# Mutational analysis of a nanobody designed against YbeD

The starting design was a 122-residue nanobody (VHH) directed at the proposed lipoate regulatory protein YbeD of a Candidatus Manganitrophaceae bacterium. All structures and outcomes described here were computed rather than measured.

Target sequence: MNLDDTDQRVLFTYPCEWTYKVIGYQESAIRQAISELVTEKSFEVSFSNKSSTKKYVSLSLDLVLENEEEREAIYMALKQHPAIKMVL

Starting design: QVQLQESGGGLVQPGGSLRLSCSASGSTDGIFTMGWYRQALGKQRELVANINSNGYTTYIDSVKGRFTISRDNAKNMVYLQMNSLKPEDTAVYFCNALAPSPDNPYRYDPYWGQGTQVTVSS

Folding the sequences together gives this model.
Amino acid sequence: MNLDDTDQRVLFTYPCEWTYKVIGYQESAIRQAISELVTEKSFEVSFSNKSSTKKYVSLSLDLVLENEEEREAIYMALKQHPAIKMVL
Amino acid sequence: QVQLQESGGGLVQPGGSLRLSCSASGSTDGIFTMGWYRQALGKQRELVANINSNGYTTYIDSVKGRFTISRDNAKNMVYLQMNSLKPEDTAVYFCNALAPSPDNPYRYDPYWGQGTQVTVSS
């Protein structure tokens, strides 16, 4: 049986620490994209992973989010950026 | 810990040119990106151009082809060459840098200059 929780949103208490995993082909391009999109608050960016094939680079973006609207806005902006292949 | 100083603003006729400069001083090791933002009277501050330490640049659509950002990493300087200026470019221009936090070198904080006025007479 497939239990689908899509009608029950996970509620987070804000402000909260949040990590996005940001994946693309070039680390420098991903870092530039983050700097364009996260302009008014402090954040950490760290190299998260190289695959054994080294086709993709994964960076972790850590920041404090003030509310769900901000979390969703940053997610969508990252997801839509040309340098970024995937956001987790 | 990072101090930014803009210069080069002023009054110019439509179609004219200005070159803005921004120097970074203080704890400048590890500056991630530098850029220019602007705020017109009654409007929110907006990105104009951004450049990272590898020279990768981004521009908003309204300035593409007219403005050029450049960076001298050895001097911690960023420049904005503004050509074909329009009345709509009138704003206070702010230099911005993303630099390591004094308390956590893995954390980046935004730093801002005081701004320089650009006025394109109409």

Residues are numbered sequentially along each chain, not by an antibody scheme. The binder lay across a helix, a loop and a strand of the target. Phe32 of CDR1 and Tyr56 and Thr58 of CDR2 met the helix, while framework residues Tyr37 and Arg45 met the loop. CDR3 reached all three elements, with Tyr108 pairing backbone to backbone with target Phe43 in the strand.

## 1. p.Asn50Ser/p.Asn54Asp

Once p.Asn50Ser/p.Asn54Asp was adopted, the binder was predicted to bind more tightly, and both mutations were kept. In CDR2, Asn50 had grazed target Gln32, Ser35 and Glu36, whereas serine grazed only Gln32 and Glu36. Position 54 made no stable contact in either form. The smaller serine may have fitted better against the helix, but neither mutation was tested alone.

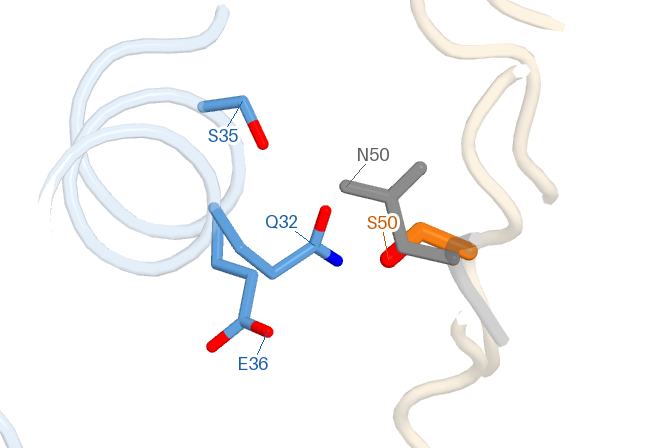
The p.Asn50Ser site with target Gln32, Ser35 and Glu36, showing the old side chain in gray, the new in orange and target residues in blue. Throughout, dashed lines are the polar contacts of just the one model drawn; some don't hold up in repeat predictions, and the text doesn't count them.

## 2. p.Thr57Pro

The CDR2 mutation p.Thr57Pro was expected to raise affinity and was carried forward. Thr57 had no lasting contact, and proline only brushed target Gln32. Elsewhere, Tyr37 gained a hydrogen bond to the backbone of target Glu36 and Ser50 packed against that glutamate, while Tyr56 and Thr58 lost their packing on the helix. Proline restricts the backbone and may have repositioned its neighbours.

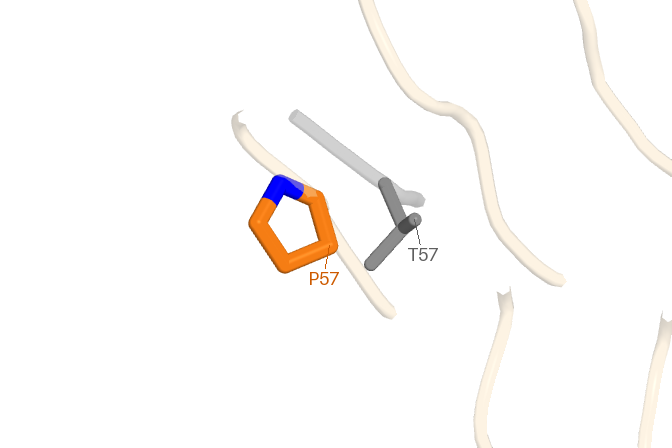
The p.Thr57Pro site, with no target residue near enough to be drawn.

## 3. p.Asn52Gln/p.Asp109Glu

Spanning CDR2 and CDR3, p.Asn52Gln/p.Asp109Glu greatly weakened predicted binding and was discarded. Asn52 had packed against and hydrogen-bonded to target Gln32, and Asp109 had bonded to target Ser42. The variant had no reliable pose. Each mutation preserved a functional group but added a methylene, so either may have overreached its partner.

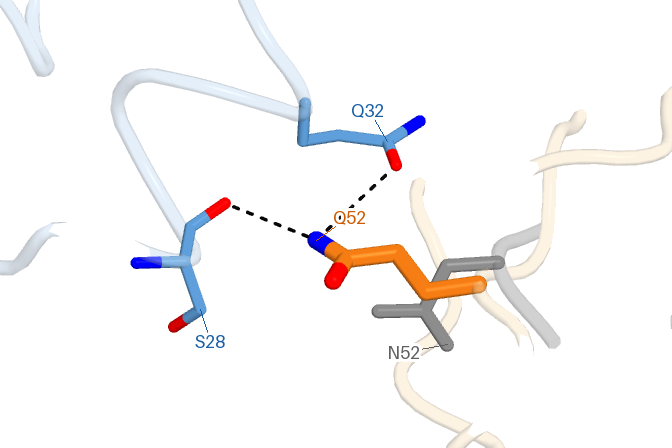
The p.Asn52Gln site with target Ser28 and Gln32.

## 4. p.Pro110Trp

The p.Pro110Trp variant was predicted to perform far worse than the best design so far and was rejected. Pro110 of CDR3 had nestled against Thr39, Glu40 and Lys41 of the target loop. With tryptophan, the binder could not be placed with confidence, suggesting that the site needed proline's compactness, its rigidity or both.

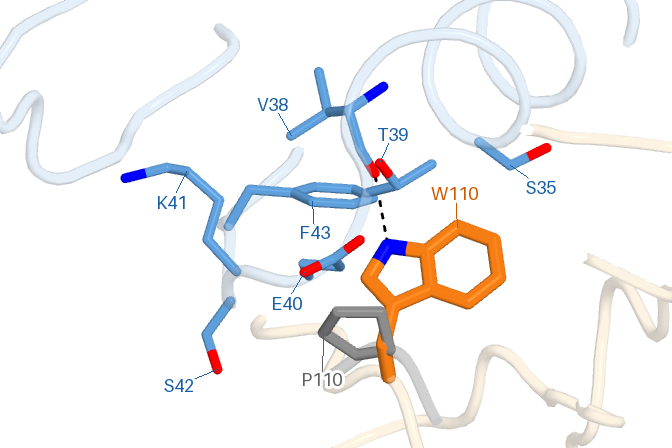
The p.Pro110Trp site with target Ser35 and Val38 through Phe43.

## 5. p.Thr58Ile/p.Asn96Thr

The pair p.Thr58Ile/p.Asn96Thr rendered the binder less potent in the prediction and was dropped. Thr58 had hydrogen-bonded to target Glu36, while Asn96 of CDR3 had only skimmed target Thr39. The new pose was uncertain. Isoleucine has no hydroxyl to offer a carboxylate, although the second mutation may also have contributed.

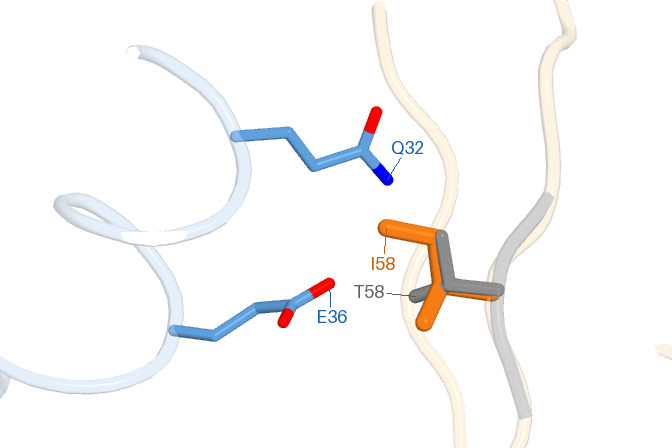
The p.Thr58Ile site with target Gln32 and Glu36, the variant laid onto the earlier design's pose.

## 6. p.Phe32Tyr

With p.Phe32Tyr, the binder was predicted to bind about as before, and phenylalanine was retained. Its ring had packed against target Arg31, whereas tyrosine made only glancing contact with target Arg31, Gln32 and Ser35. This CDR1 packing therefore seemed to contribute little.

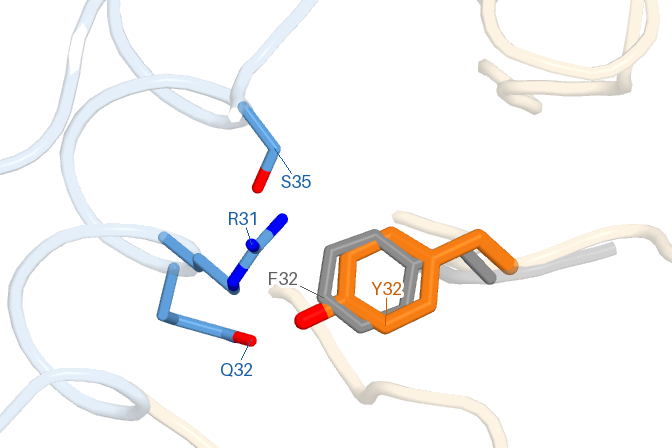
The p.Phe32Tyr site with target Arg31, Gln32 and Ser35.

## 7. p.Ser50Thr

The mutation p.Ser50Thr was expected to lower affinity and was not kept. Ser50 had by then formed hydrogen bonds to target Gln32 and Glu36 and lay close against the latter. Threonine preserved the hydroxyl yet gave no dependable pose, possibly because its branching methyl group crowded the helix.

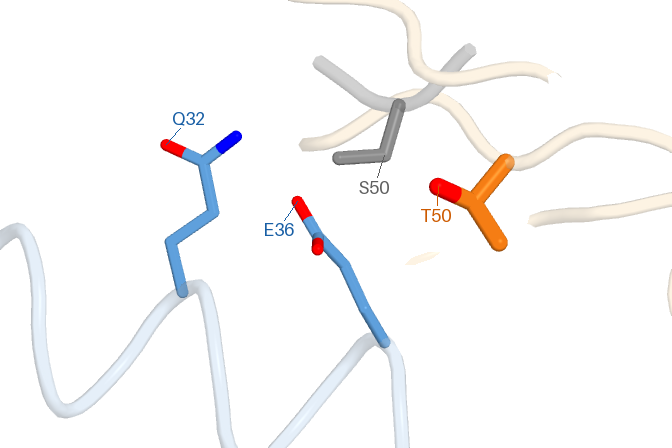
The p.Ser50Thr site with target Gln32 and Glu36.

## 8. p.Tyr56Gly

In CDR2, p.Tyr56Gly weakened predicted binding and was set aside. Tyrosine had only grazed target Gln32, and glycine held no stable contact. Binder Thr58 regained packing against target Glu36, but Ser50 lost it and Tyr37 lost its bond to that residue's backbone. The ring may thus have helped to seat the binder indirectly.

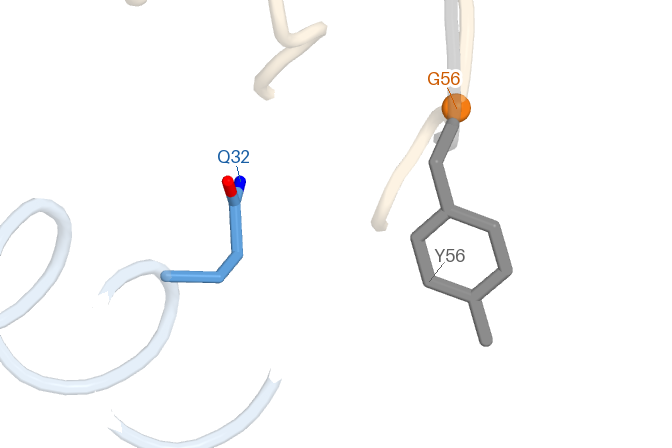
The p.Tyr56Gly site with target Gln32.

## 9. p.Thr58Gly

The p.Thr58Gly variant fared worse in the prediction than the best design so far, so threonine stayed. Glycine removed the side chain that had bonded to target Glu36, and no trustworthy pose emerged. Together with the isoleucine variant, this pointed to a role for the hydroxyl, although glycine may also have loosened the backbone.

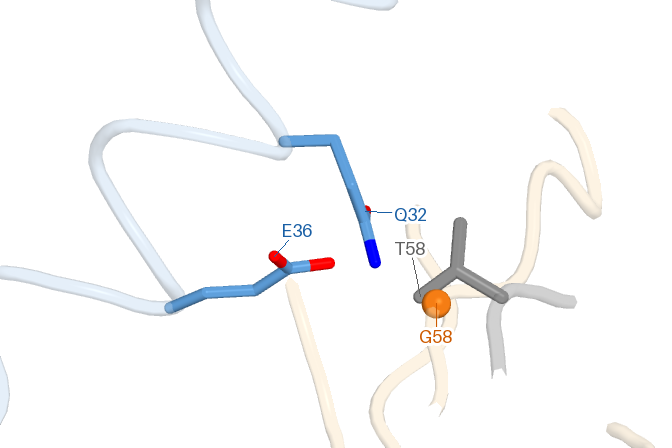
The p.Thr58Gly site with target Gln32 and Glu36.

## 10. p.Tyr56Lys

The mutation p.Tyr56Lys made the binder a less potent one by prediction and was rejected. Lysine brushed target Glu36 instead of Gln32. Binder Tyr37 and Asn96 gained hydrogen bonds to target Thr39, but Tyr37 lost its bond to the backbone of target Glu36, and Arg45 its salt bridge to target Glu40. The binder appeared to have shifted on the site.

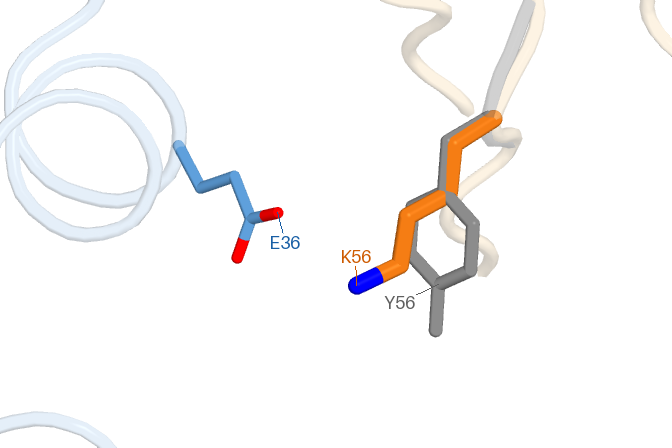
The p.Tyr56Lys site with target Glu36, the old binder laid onto the new pose.

## 11. p.Phe32Asn/p.Leu98Ile

Once p.Phe32Asn/p.Leu98Ile was introduced, the binder was predicted to bind far more tightly, and this became the best design so far. Asn32 gave up the packing against target Arg31. Ile98 of CDR3, like leucine, packed against target Ser35 and Phe43, and Arg107 gained a salt bridge to target Glu44. Branching nearer the backbone may have steadied CDR3, but neither mutation could be credited alone.

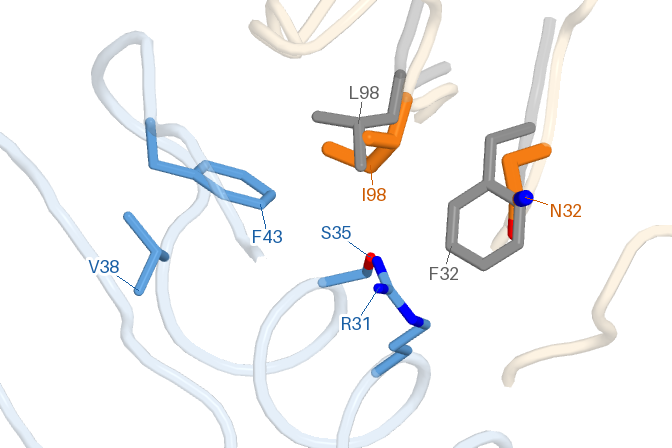
The p.Leu98Ile and p.Phe32Asn sites with target Arg31, Ser35, Val38 and Phe43.

## 12. p.Tyr56Arg

The mutation p.Tyr56Arg was expected to lower affinity sharply and was discarded. The backbone of Tyr56 had by then bonded to target Gln32, whereas arginine formed a salt bridge with target Glu36. Binder Tyr37 again exchanged its bond to the Glu36 backbone for one to target Thr39. The new charge pair apparently did not compensate for the rearrangement.

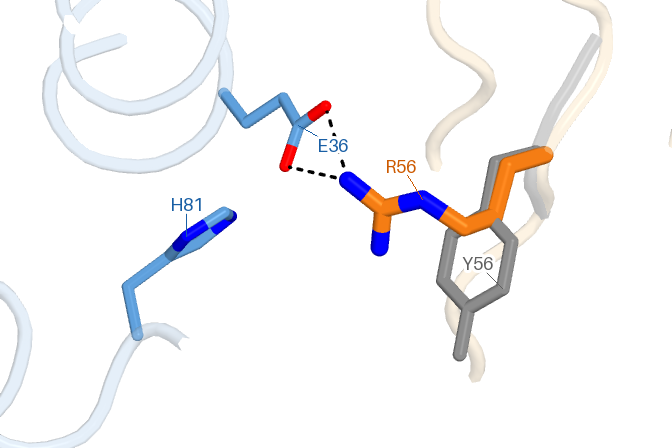
The p.Tyr56Arg site with target Glu36 and His81, the old binder laid onto the new pose.

## 13. p.Tyr108Asp/p.Pro110Val

Within CDR3, p.Tyr108Asp/p.Pro110Val severely weakened predicted binding and was dropped. Tyr108 had packed against target Phe43 and paired with its backbone, while Pro110 had rested on the target loop. The variant's placement was unreliable. Aspartate is a poor partner for an aromatic ring and valine lacks proline's constraint, so either could have been responsible.

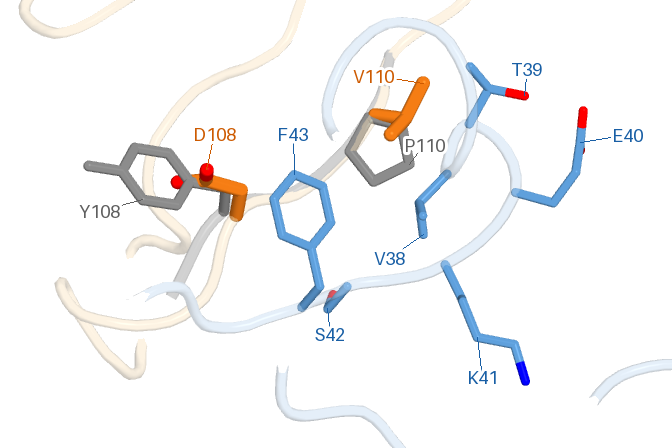
The p.Tyr108Asp and p.Pro110Val sites with target Val38 through Phe43, the variant laid onto the earlier design's pose.

## 14. p.Ser50Glu/p.Ile98Val

The p.Ser50Glu/p.Ile98Val variant was computed to perform far worse than the best design so far and was not adopted. No credible pose replaced the bonds of Ser50 to target Gln32 and Glu36 or the packing of Ile98 against target Ser35 and Phe43. Glutamate plausibly repelled target Glu36, and valine may have left a gap, but the effects were not separated.

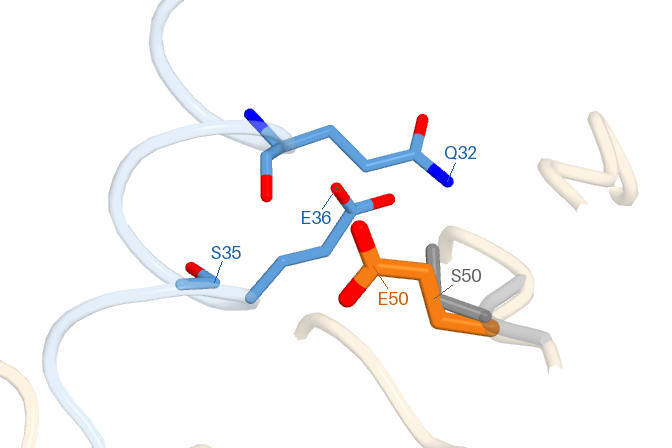
The p.Ser50Glu site with target Gln32, Ser35 and Glu36, the variant laid onto the earlier design's pose.

## 15. p.Arg107Ala

The CDR3 mutation p.Arg107Ala reduced the binder's predicted potency, and arginine was retained. It had packed against target Ser42 and Glu44 and formed a salt bridge with the latter. Alanine scarcely reached target Phe43 and Glu44, so lost length, lost charge or both probably mattered.

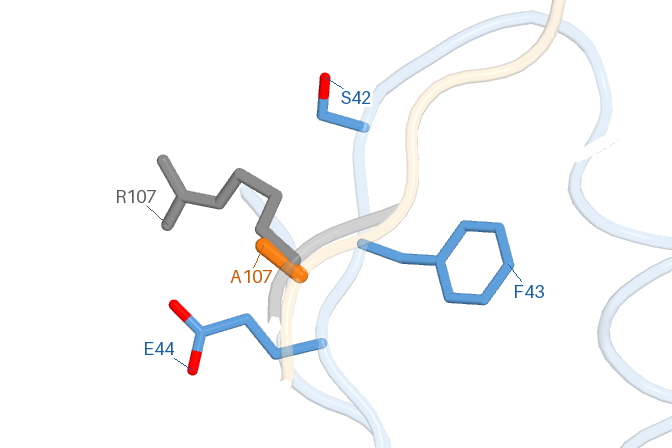
The p.Arg107Ala site with target Ser42, Phe43 and Glu44.

## 16. p.Tyr56Thr

With p.Tyr56Thr, the binder was predicted to bind far more loosely, and tyrosine stayed. Position 56 lost its backbone bond to target Gln32, as did the hydrogen bond from Ser50, and framework Leu47 no longer packed against target Glu36. As with every replacement of Tyr56, Tyr37 lost its bond to the Glu36 backbone, suggesting that the tyrosine supported the overall pose.

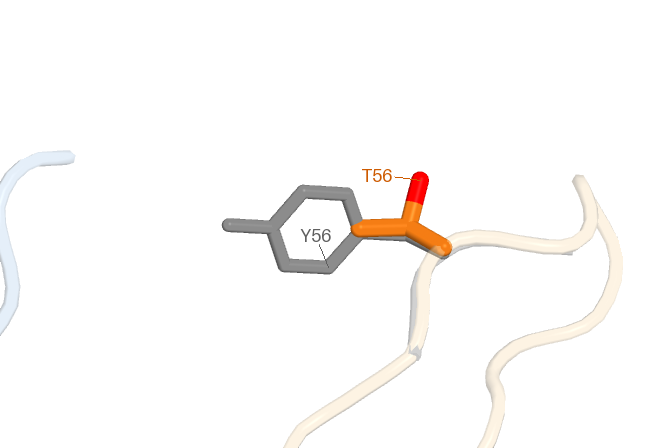
The p.Tyr56Thr site, the old binder laid onto the new pose, with no target residue near enough to be drawn.

## 17. p.Asp109Lys

The mutation p.Asp109Lys was expected to lower affinity greatly and was rejected. Asp109 had hydrogen-bonded to target Ser42, and lysine left the pose unresolved. Its positive charge may have been unwelcome near target Lys41, but the earlier glutamate-containing variant suggested that length could matter too.

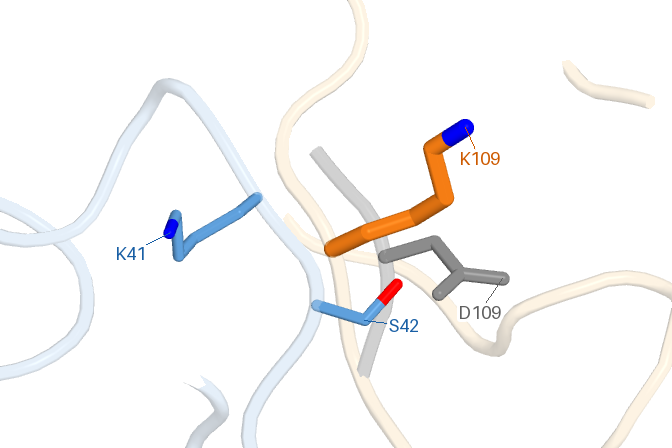
The p.Asp109Lys site with target Lys41 and Ser42, the variant laid onto the earlier design's pose.

## 18. p.Thr58Asn/p.Tyr108Trp

Affecting CDR2 and CDR3, p.Thr58Asn/p.Tyr108Trp greatly weakened predicted binding and was set aside. Thr58 had bonded to target Glu36 and Tyr108 had lain against target Phe43, but the variant could not be positioned reliably. Asparagine remained polar and tryptophan aromatic, so a poor fit of either shape was a possible cause.

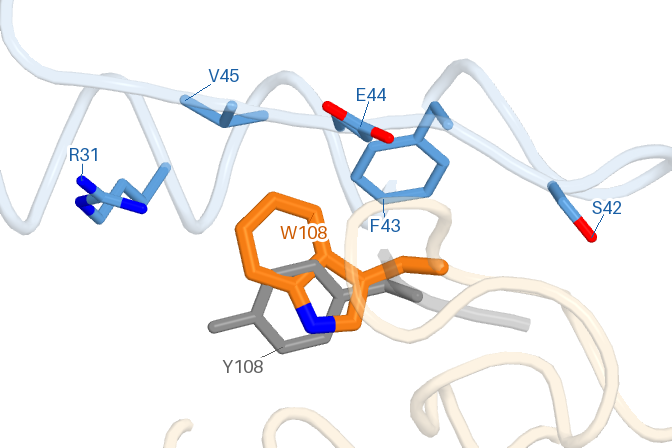
The p.Tyr108Trp site with target Arg31 and Ser42 through Val45, the variant laid onto the earlier design's pose.

## 19. p.Pro100Ile

The p.Pro100Ile variant was predicted to outperform the best design so far and was kept. Neither residue held a stable target contact. However, Tyr106 gained packing against target Ser46, and Tyr108 packed against target Val45 and bonded to target Arg31. Arg107 lost its salt bridge, and Pro110 its packing against target Glu40. Removing proline may have let CDR3 settle further along the strand.

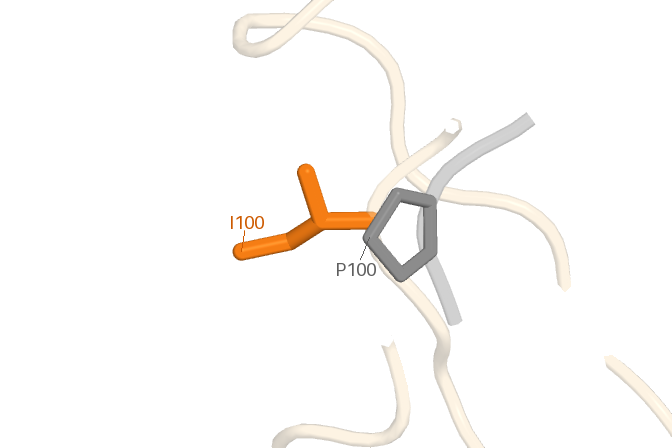
The p.Pro100Ile site, with no target residue near enough to be drawn.

## The final design and the target's preferences

The best design overall carried p.Phe32Asn/p.Asn50Ser/p.Asn54Asp/p.Thr57Pro/p.Leu98Ile/p.Pro100Ile. Its interface was modelled with confidence, and it was predicted to bind far more strongly than the starting design.

Final design: QVQLQESGGGLVQPGGSLRLSCSASGSTDGINTMGWYRQALGKQRELVASINSDGYPTYIDSVKGRFTISRDNAKNMVYLQMNSLKPEDTAVYFCNAIAISPDNPYRYDPYWGQGTQVTVSS

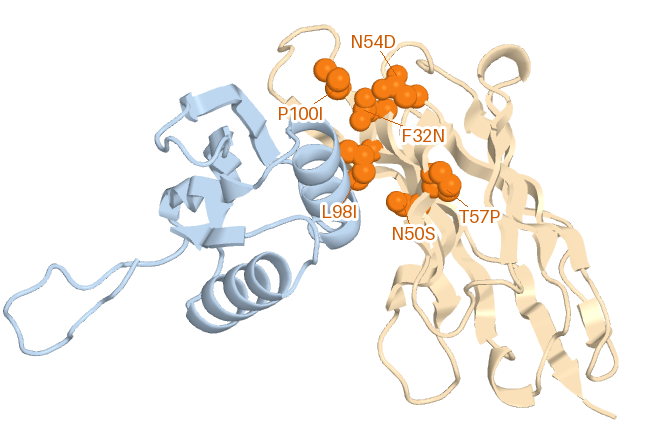
The final complex, with the target in pale blue, the binder in pale orange and side chains that differ from the start as orange spheres.

At the target helix, the predictions favored short polar side chains, with binder Ser50, Asn52 and Thr58 hydrogen-bonding to target Gln32 and Glu36. Tyrosine was preferred at binder position 56, and Ile98 provided hydrophobic packing against target Ser35 and Phe43. At the target loop, the favored design used framework Tyr37 and Trp112 against Thr39, Arg45 opposite Glu40, a compact Pro110, and a short, acidic Asp109 bonded to Ser42. Along the target strand, binder Tyr106 and Tyr108 paired with the backbone of Val45 and Phe43, respectively. Arginine was preferred to alanine at binder position 107, although its salt bridge was dispensable.

The predictions also favored proline at binder position 57 and isoleucine at 100, which probably shaped the loops, and required no aromatic ring at 32. They argued against branching or negative charge at 50, loss of the hydroxyl at 58, lysine at 109, bulk at 110, and trading Tyr56 for a basic residue, even one that paired with target Glu36.